# An antibody Fv against a DUF930 domain-containing protein

The target is a DUF930 domain-containing protein from Stappiaceae.

Target sequence: MRSNVDGVGHSRLQFCALEAMEQVGTYTQELRPDRLVPYALKTTVQNGLELYAPAGAVRSQGNWYELAYRCLLNEAGDRVMDFQFVLGPPVPENLWDDHGLAAVH

Starting antibody, heavy chain (HC) and light chain (LC) variable domains: VH: QVQLQQSGDDLVKPGASVKLSCKASGYTSTKQNMDWIKQRPGQGLEWIGRINNRYNGEYYNEIFKGKATLTVDISSSTAYIQLSSLSSEDSAVYFCARDDNTPFFSVYWGQGTSVTVSS VL: DIQMTQSPASLSASVGETVTITCRTSGDIYDLFAWYQQKQGKSPQLLVYNARYLADGVPSRFSGSGSVTQYTLKISSLQPEDFGNYYCQHEKLGLDTFGGGTKVEIK

Predicted structure:
């Protein structure tokens, strides 16, 4: 059961975070996402195969932007079946440290 | 601006099938999702399902499984709903609707297509 | 599954009055919530998204509020063009997402 899966919840968060960054990068050519913190400003919610990040943050070129997203996974938890997001304004720089938002690489 | 143009109204016989279309224009995003909503005369809105061509997925309200089939033709930017085994309960206006990358909710709506199932 | 109850089913009001419409859910929906207006013979129009933000072009006399399991649409200083049907919606895949509707009629 656990041989090659080191945390099904962790893998689901990774698939959704990667999709979120790709969706943002496809949505606008002004951003090149390179990091995402799903729980930056509020805790994530998991309801079965549905992951909701109400107040995450995405980094692009040294700046953090608010990002909310919903991610639906297949039953195996290894493929995104549906995705929606809302890209928000820059996160004020004075909040970065308290929320684990690193400016660097 | 995005506009959703739906096919013309249909009068059909019980037991037949009908295929309705919804053509998107003014939209250049690679996002190819579409929601379908049913409204019977004098009644509320009822979500039928959603097709998301990016992920090759369609999802239905349980009560419409077996009744509705959603498809998309990417080359023509046209979404379709096929309704099978029509009965009087299928007489309704059918809307297509689409979100705008952000927010999560349907910003663009087609004008609706009226389907009348006559006995 | 999340159950949604919209109330009232209908109300009558005069121009200039303030009215409120409420939707209650059986569980927390995290402000994934919207309000739509539908005039007779027309398509629905998005009024409020994410519980409280006005869609583009919506007059400021409309406001959304609430959280967790109770959400309210308020129409201040009702105008003649505001009569019609109002629907709440929460976003959840594979489930009935609309409230039953509220008809707002002129008194």
């Amino acid at each position: 059961m656990r041989s090659n899966v080191d945390g099904v919840g962790h893998s689901r968060l990774q698939f959704c975070a990667l999709e979120a960054m790709e969706q943002v990068g496809t949505y606008t050519q002004e951003l090149r996402p390179d990091r995402l913190v799903p729980y930056a400003l509020k805790t994530t919610v998991q309801n079965g195969l549905e992951l909701y990040a109400p107040a995450g943050a995405v980094r692009s070129q040294g700046n953090w932007y608010e990002l909310a997203y919903r991610c639906l996974l297949n039953e195996a938890g290894d493929r995104v079946m549906d995705f929606q997001f809302v890209l928000g304004p820059p996160v004020p720089e004075n909040l970065w440290d308290d929320h684990g938002l690193a400016a660097v690489h | 601006q995005v506009q959703l143009q739906q096919s013309g109204d249909d009068l059909v016989k019980p037991g037949a099938s009908v295929k309705l279309s919804c053509k998107a224009s003014g939209y250049t995003s690679t996002k190819q999702n579409m929601d379908w909503i049913k409204q019977r005369p004098g009644q509320g809105l009822e979500w039928i399902g959603r097709i998301n061509n990016r992920y090759n997925g369609e999802y239905y309200n349980e009560i419409f499984k077996g009744k509705a089939t959603l498809t998309v033709d990417i080359s023509s930017s046209t979404a379709y709903i096929q309704l099978s085994s029509l009965s009087s309960e299928d007489s309704a206006v059918y809307f297509c609707a689409r979100d705008d990358n952000t927010p999560f909710f349907s910003v663009y709506w087609g004008q609706g297509t009226s389907v009348t199932v006559s006995s | 599954d999340i159950q949604m109850t919209q109330s009232p089913a209908s109300l009558s009001a005069s121009v200039g009055e303030t009215v409120t419409i409420t939707c209650r859910t059986s569980g927390d929906i995290y402000d994934l919530f919207a309000w739509y207006q539908q005039k007779q013979g027309k398509s629905p129009q998005l009024l409020v998204y994410n519980a409280r933000y006005l869609a583009d072009g919506v007059p400021s006399r409309f406001s959304g509020s609430g959280s967790v399991t109770q959400y309210t649409l308020k129409i201040s200083s009702l105008q003649p063009e505001d009569f019609g049907n109002y629907y709440c919606q929460h976003e959840k895949l594979g489930l009935d997402t609309f409230g039953g509707g509220t008809k707002v009629e002129i008194k």

Every structure and every outcome below is computed, resting on a model's own judgement of the interface, and nothing here has been measured. Residues are numbered sequentially along each chain.

## Trial 1: LC Glu91 to Asp

The first substitution shortens an acidic residue in CDR-L3, LC Glu91 to Asp, and predicted affinity stays about where it was. In the starting design, Glu91 lies against target Arg70 and hydrogen-bonds to it through its own backbone. Asp91 instead forms a salt bridge with Arg70. Both side chains carry a negative charge opposite a positive one, which probably explains the small effect. The starting design remains the parent.

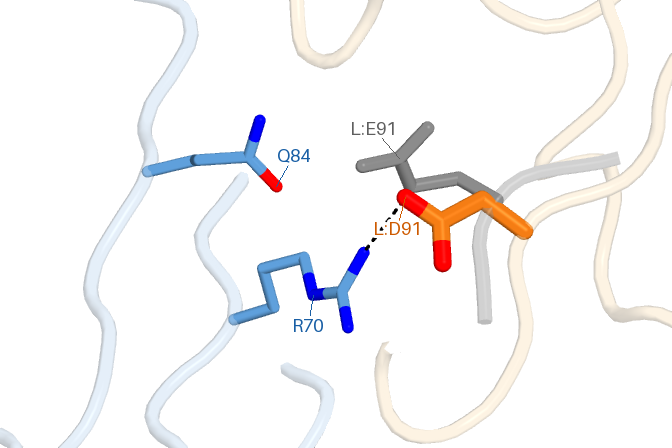
Close-up of LC Glu91 to Asp, with the old side chain in gray, the new one in orange and target residues Arg70 and Gln84 in blue. Here and below, any dashes link polar atoms that lie close in one sampled model; some don't hold up in repeat predictions, and the text doesn't count them.

## Trial 2: HC Phe104 to Ile

HC Phe104 to Ile, in CDR-H3, is expected to be a weaker binder than the parent. Phe104 sits among target Tyr52, Tyr69, Arg70, Gln84, Phe85 and Val86, and its backbone hydrogen-bonds to Gln84. The model does not settle on a reliable placement for Ile104. Isoleucine is greasy but smaller and not aromatic, so it likely fills this broad, tyrosine-rich surface less well. The parent is unchanged.

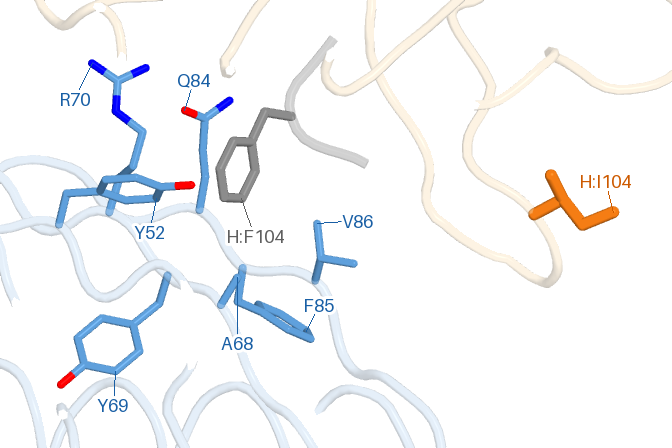
Close-up of HC Phe104 to Ile, the variant laid onto the earlier design's pose, with target residues Tyr52, Ala68, Tyr69, Arg70, Gln84, Phe85 and Val86.

## Trial 3: HC Thr102 to Tyr

Two positions earlier in the same loop, HC Thr102 to Tyr is predicted to diminish binding. Thr102 makes a modest contact with target Phe85. With tyrosine there, the model gives no placement that can be trusted, so the new contacts cannot be read. A plausible reason is size: the much larger ring may not fit where threonine does. Thr102 stays in the parent.

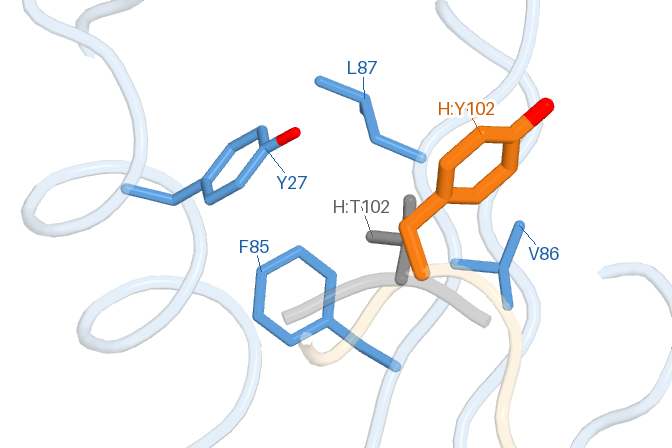
Close-up of HC Thr102 to Tyr, with target residues Tyr27, Phe85, Val86 and Leu87.

## Trial 4: HC Pro103 to Thr

HC Pro103 to Thr is expected to be a much stronger binder, and it becomes the new parent. The residue's own contact hardly accounts for this, since both proline and threonine only graze target Val86. The visible changes are elsewhere: the side chain of HC Asn101 now hydrogen-bonds to the backbone of Phe85, and LC Leu93 rests against Cys71. Proline is rigid, so its removal may let the loop settle differently, though the contacts do not prove it.

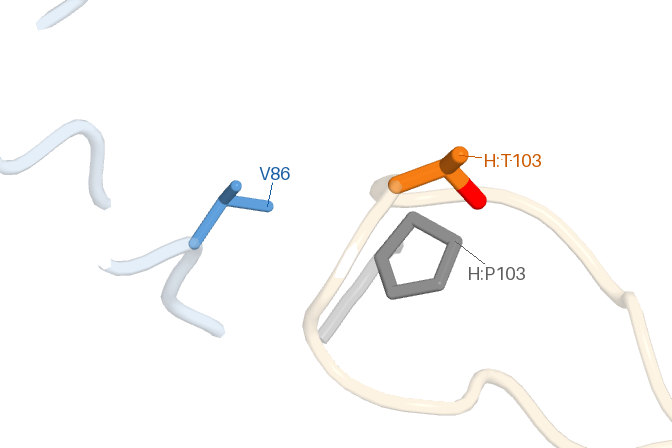
Close-up of HC Pro103 to Thr, with target residue Val86.

## Trial 5: HC Tyr55 to Asn

In CDR-H2, HC Tyr55 to Asn makes the modelled interaction weaker than that of the Thr103 parent. Tyr55 hydrogen-bonds to target Glu19 and Gln23 and spreads over Glu19, Val80, Met81, Asp82 and Phe83. Asn55 keeps only a light touch on Glu19 and Val80, and the neighbouring HC Asn52 loses its hydrogen bond to Asp82. HC Asn33 gains one to the backbone of Phe83, and HC Arg54 reaches Glu22, but these do not appear to make up for the lost aromatic surface. Tyr55 is kept.

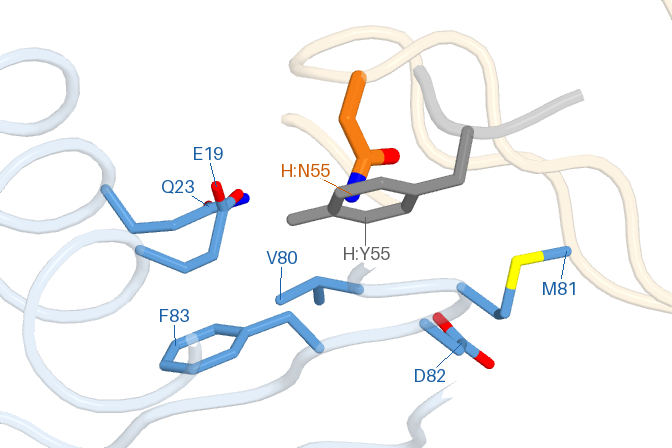
Close-up of HC Tyr55 to Asn, with target residues Glu19, Gln23, Val80, Met81, Asp82 and Phe83.

## Trial 6: HC Tyr55 to Lys

The same position now receives a long, charged side chain. Predicted affinity falls with HC Tyr55 to Lys. The tyrosine's contacts disappear, and Lys55 ends up only near target Arg79, a residue of the same charge. HC Asn52 picks up a hydrogen bond to the backbone of Met81, while HC Arg54 no longer lies against Gln23. Length alone seems not to replace the aromatic ring here. The parent keeps Tyr55.

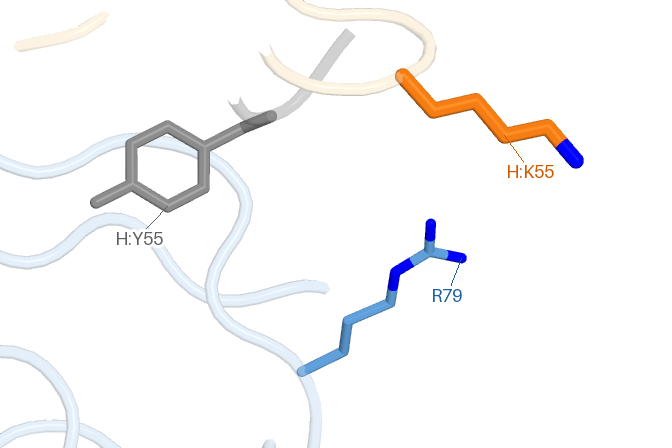
Close-up of HC Tyr55 to Lys, the old binder laid onto the new pose, with target residue Arg79.

## Trial 7: HC Phe104 to Ser

HC Phe104 to Ser is expected to be a far weaker binder. In the current parent, Phe104 also reaches Ala68, in addition to the target residues it met at the start. Ser104 has no dependable modelled position. A small polar side chain probably cannot cover the surface that the phenylalanine occupies. The substitution is not carried forward.

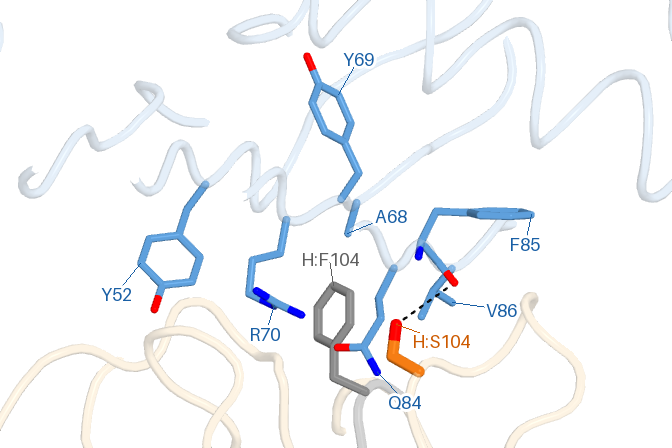
Close-up of HC Phe104 to Ser, with target residues Tyr52, Ala68, Tyr69, Arg70, Gln84, Phe85 and Val86.

## Trial 8: HC Phe104 to Thr

Threonine is a little larger than serine, yet HC Phe104 to Thr is also predicted to diminish binding severely. Thr104 holds no lasting contact with the target. Two neighbours lose ground as well: HC Arg54 leaves Gln23, and HC Asn101 leaves Tyr27. As with serine, the likely cause is the loss of a large aromatic side chain. Phe104 remains in the parent.

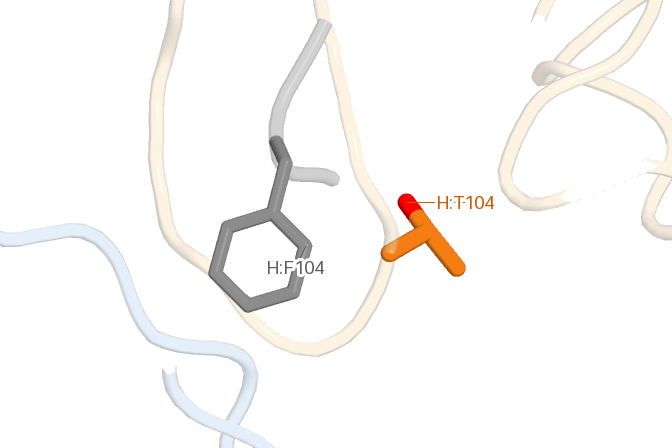
Close-up of HC Phe104 to Thr, the old binder laid onto the new pose, with no target residue close enough to be drawn.

## Trial 9: LC Lys92 to Tyr

On the light chain, in CDR-L3, LC Lys92 to Tyr gives a weaker modelled interaction. Lys92 sits lightly near target Asn47, Glu50 and Arg70; Tyr92 settles against Asn47. Around it, HC Asn101 loses its hydrogen bond to the backbone of Phe85, HC Arg54 loses Gln23, and LC Glu91 loses its packing against Arg70. HC Arg50 also comes close to Arg70, placing two positive charges together. These wider losses probably outweigh the local gain. Lys92 stays.

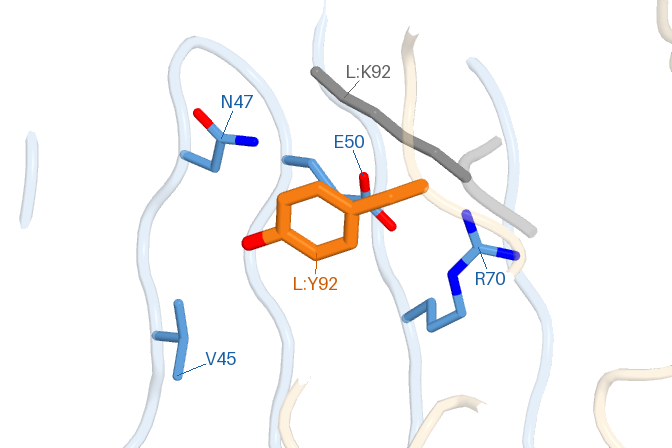
Close-up of LC Lys92 to Tyr, with target residues Val45, Asn47, Glu50 and Arg70.

## Trial 10: HC Thr102 to Gln

HC Thr102 to Gln leaves predicted affinity essentially level with the parent. Both side chains make only slight contact with target Val86. Glutamine is polar like threonine and lacks tyrosine's bulky ring, which may be why it is tolerated. With no gain to show, it is not adopted.

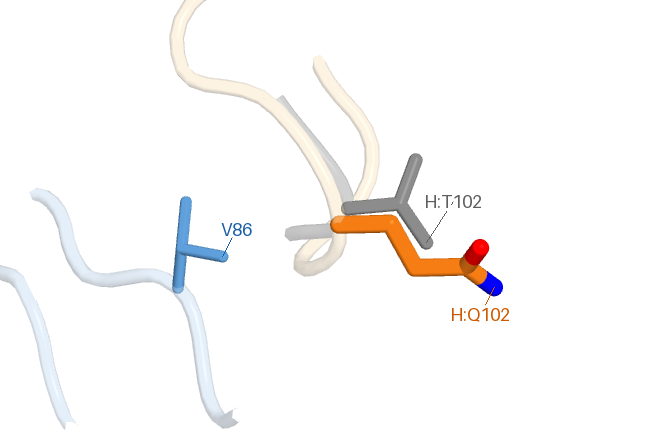
Close-up of HC Thr102 to Gln, with target residue Val86.

## Trial 11: HC Gly57 to Asn

HC Gly57 to Asn, in CDR-H2, is predicted to boost binding and becomes the parent, joining Thr103. Glycine has no side chain and no steady contact with the target. The side chain of Asn57 hydrogen-bonds to the backbone of Met81. A small polar group beside an exposed strand backbone is a reasonable explanation for the gain.

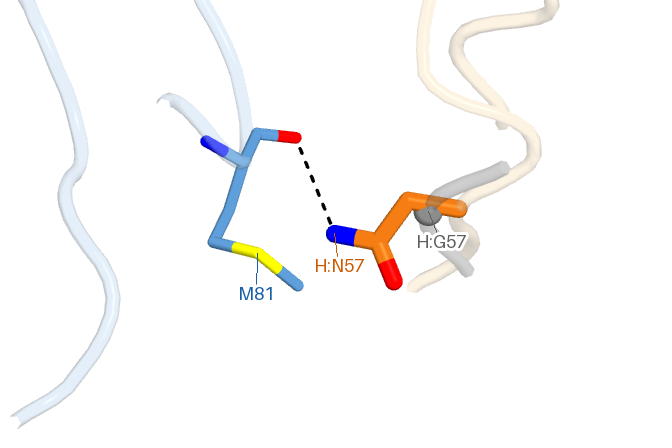
Close-up of HC Gly57 to Asn, with target residue Met81.

## Trial 12: HC Tyr55 to Asn

With Asn57 now in place, HC Tyr55 to Asn is tried again, and it is expected to bind far more weakly than the new parent. Tyr55 has the same extensive contacts as before, from Glu19 and Gln23 across to Phe83. Asn55 retains only a faint contact with Met81. Asparagine is polar but small, so it likely cannot span this patch. Tyr55 is retained.

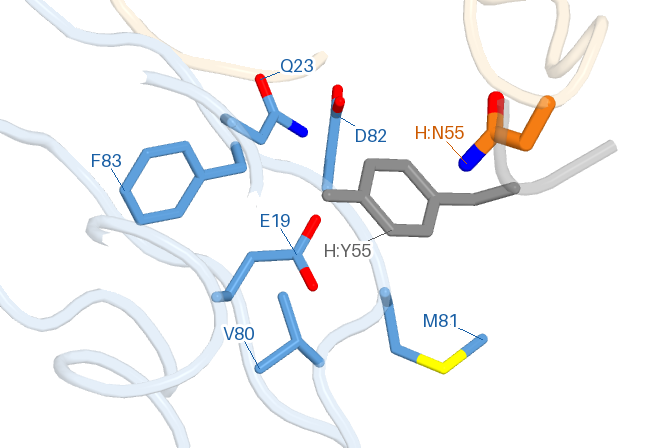
Close-up of HC Tyr55 to Asn, with target residues Glu19, Gln23, Val80, Met81, Asp82 and Phe83.

## Trial 13: HC Asn101 to Glu

Swapping HC Asn101 to Glu, in CDR-H3, hardly moves the prediction. Asn101 lies against target Tyr27 and Phe85; Glu101 keeps only Tyr27. HC Asp99 gains a hydrogen bond to Gln84, but HC Arg54 leaves Gln23, and HC Asn57 trades its hydrogen bond to the Met81 backbone for packing against that residue. Gains and losses may roughly cancel. The parent keeps Asn101.

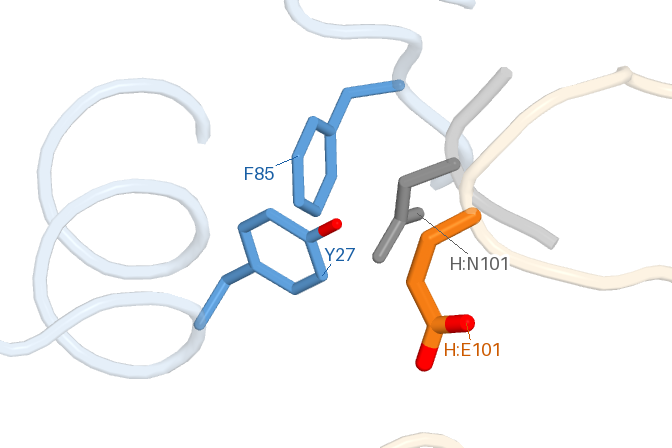
Close-up of HC Asn101 to Glu, with target residues Tyr27 and Phe85.

## Trial 14: LC Lys92 to His

LC Lys92 to His is predicted to bind about as well as the parent. His92 looks better placed than Lys92, with a side-chain hydrogen bond to the backbone of Asn47 and packing on Asn47 and Glu50. HC Asn57 also packs on Met81. The contacts do not explain why these additions bring no predicted benefit. Lys92 is kept.

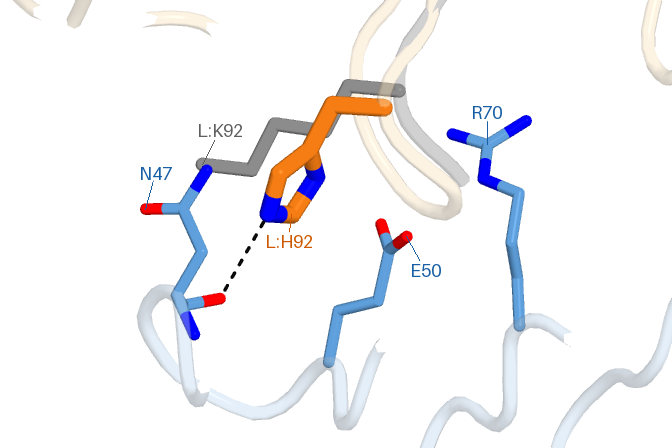
Close-up of LC Lys92 to His, with target residues Asn47, Glu50 and Arg70.

## Trial 15: HC Asn33 to Arg

Predicted affinity is again nearly unchanged with HC Asn33 to Arg, in CDR-H1. Asn33 has no steady contact, whereas Arg33 forms a salt bridge with target Asp82 and packs on Gln84, to which HC Asp99 now hydrogen-bonds. The binder already offers Asp82 a positive charge from HC Arg50, so a second may add little. Asn33 stays.

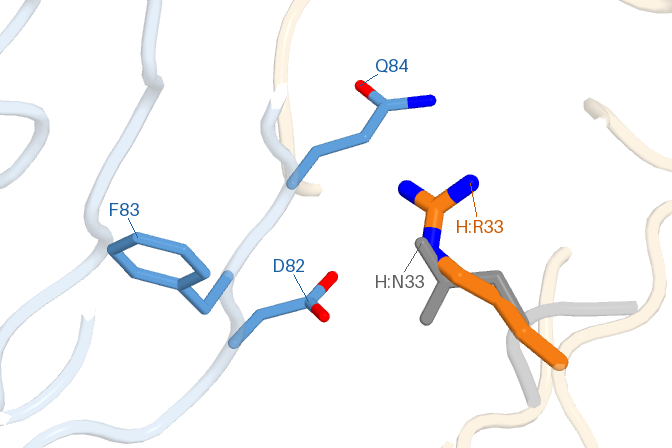
Close-up of HC Asn33 to Arg, with target residues Asp82, Phe83 and Gln84.

## Trial 16: LC Leu32 to Gln

LC Leu32 to Gln, in CDR-L1, is expected to be a stronger binder and is carried forward as the parent. Leu32 rests on target Tyr52 and Arg70. Gln32 stays on Tyr52 and adds a hydrogen bond to Glu50, a polar partner that leucine cannot satisfy, which probably helps. LC Lys92 also gains packing on Asn47 and a side-chain hydrogen bond to its backbone, and HC Asn57 packs on Met81, while LC Tyr30 moves off Tyr52.

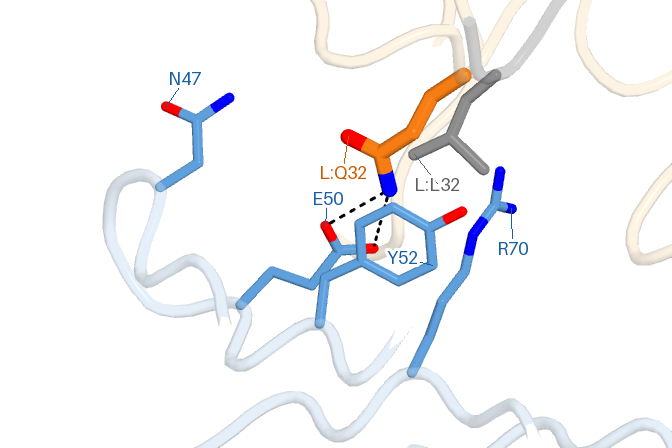
Close-up of LC Leu32 to Gln, with target residues Asn47, Glu50, Tyr52 and Arg70.

## Trial 17: LC Leu95 to Ser

LC Leu95 to Ser, in CDR-L3, is predicted to diminish binding. Neither side chain has a steady contact with the target. The one recorded change is indirect: LC Lys92 loses its hydrogen bond to the backbone of Asn47. Leucine's greasy bulk may help hold the loop in shape, but the contacts alone do not settle it. The parent keeps Leu95.

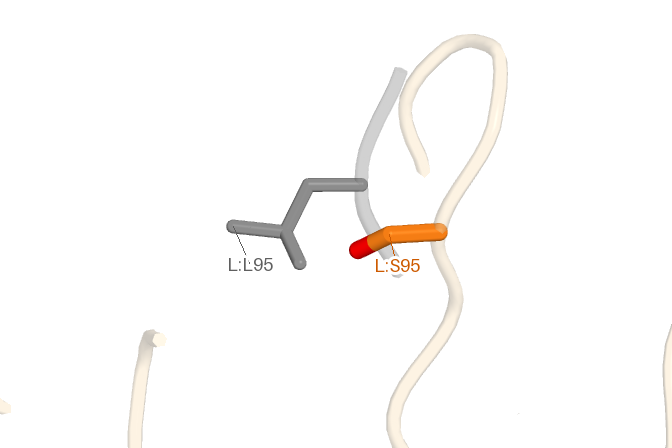
Close-up of LC Leu95 to Ser, with no target residue close enough to be drawn.

## The resulting design

The best design is therefore the parent from trial 16, carrying HC Pro103 to Thr, HC Gly57 to Asn and LC Leu32 to Gln. It is expected to be a much stronger binder than the starting antibody.

Final antibody, heavy and light chain variable domains: VH: QVQLQQSGDDLVKPGASVKLSCKASGYTSTKQNMDWIKQRPGQGLEWIGRINNRYNNEYYNEIFKGKATLTVDISSSTAYIQLSSLSSEDSAVYFCARDDNTTFFSVYWGQGTSVTVSS VL: DIQMTQSPASLSASVGETVTITCRTSGDIYDQFAWYQQKQGKSPQLLVYNARYLADGVPSRFSGSGSVTQYTLKISSLQPEDFGNYYCQHEKLGLDTFGGGTKVEIK

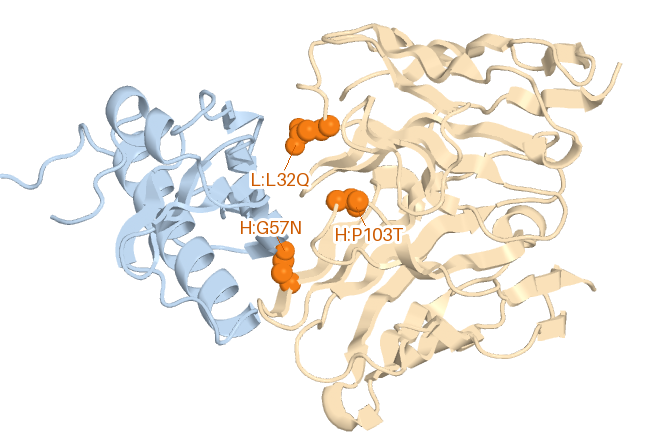
The whole final complex, with the target in pale blue, the binder in pale orange and the side chains that differ from the start as orange spheres.

## What this target wants from a binder

The predictions favor large aromatic side chains at two heavy-chain positions. HC 104 wants phenylalanine against the surface formed by target Tyr52, Tyr69, Arg70 and Phe85; isoleucine, serine and threonine are all predicted to be worse. HC 55 wants tyrosine, which combines ring surface with hydrogen bonds to Glu19 and Gln23; neither asparagine nor lysine replaces it.

Around these anchors, modest polar side chains do well where they find a partner. Asparagine at HC 57 reaches the Met81 backbone, and glutamine at LC 32 reaches Glu50 while staying on Tyr52. Threonine at HC 103 is strongly favored over proline, although its direct contacts do not show why.

Charge should be matched to the target. An acidic residue at LC 91 suits Arg70, with glutamate and aspartate about equal. HC Arg50 and Arg54 face Asp82 and Glu19, a sensible pairing that no trial tests. More charge is not automatically better, as arginine at HC 33 shows.

What to avoid is shrinking the two aromatic anchors, placing tyrosine at HC 102, where threonine and glutamine are tolerated, or placing it at LC 92, where lysine and histidine are. Leucine at LC 95 is also best left alone: a residue can matter to the prediction without touching the target.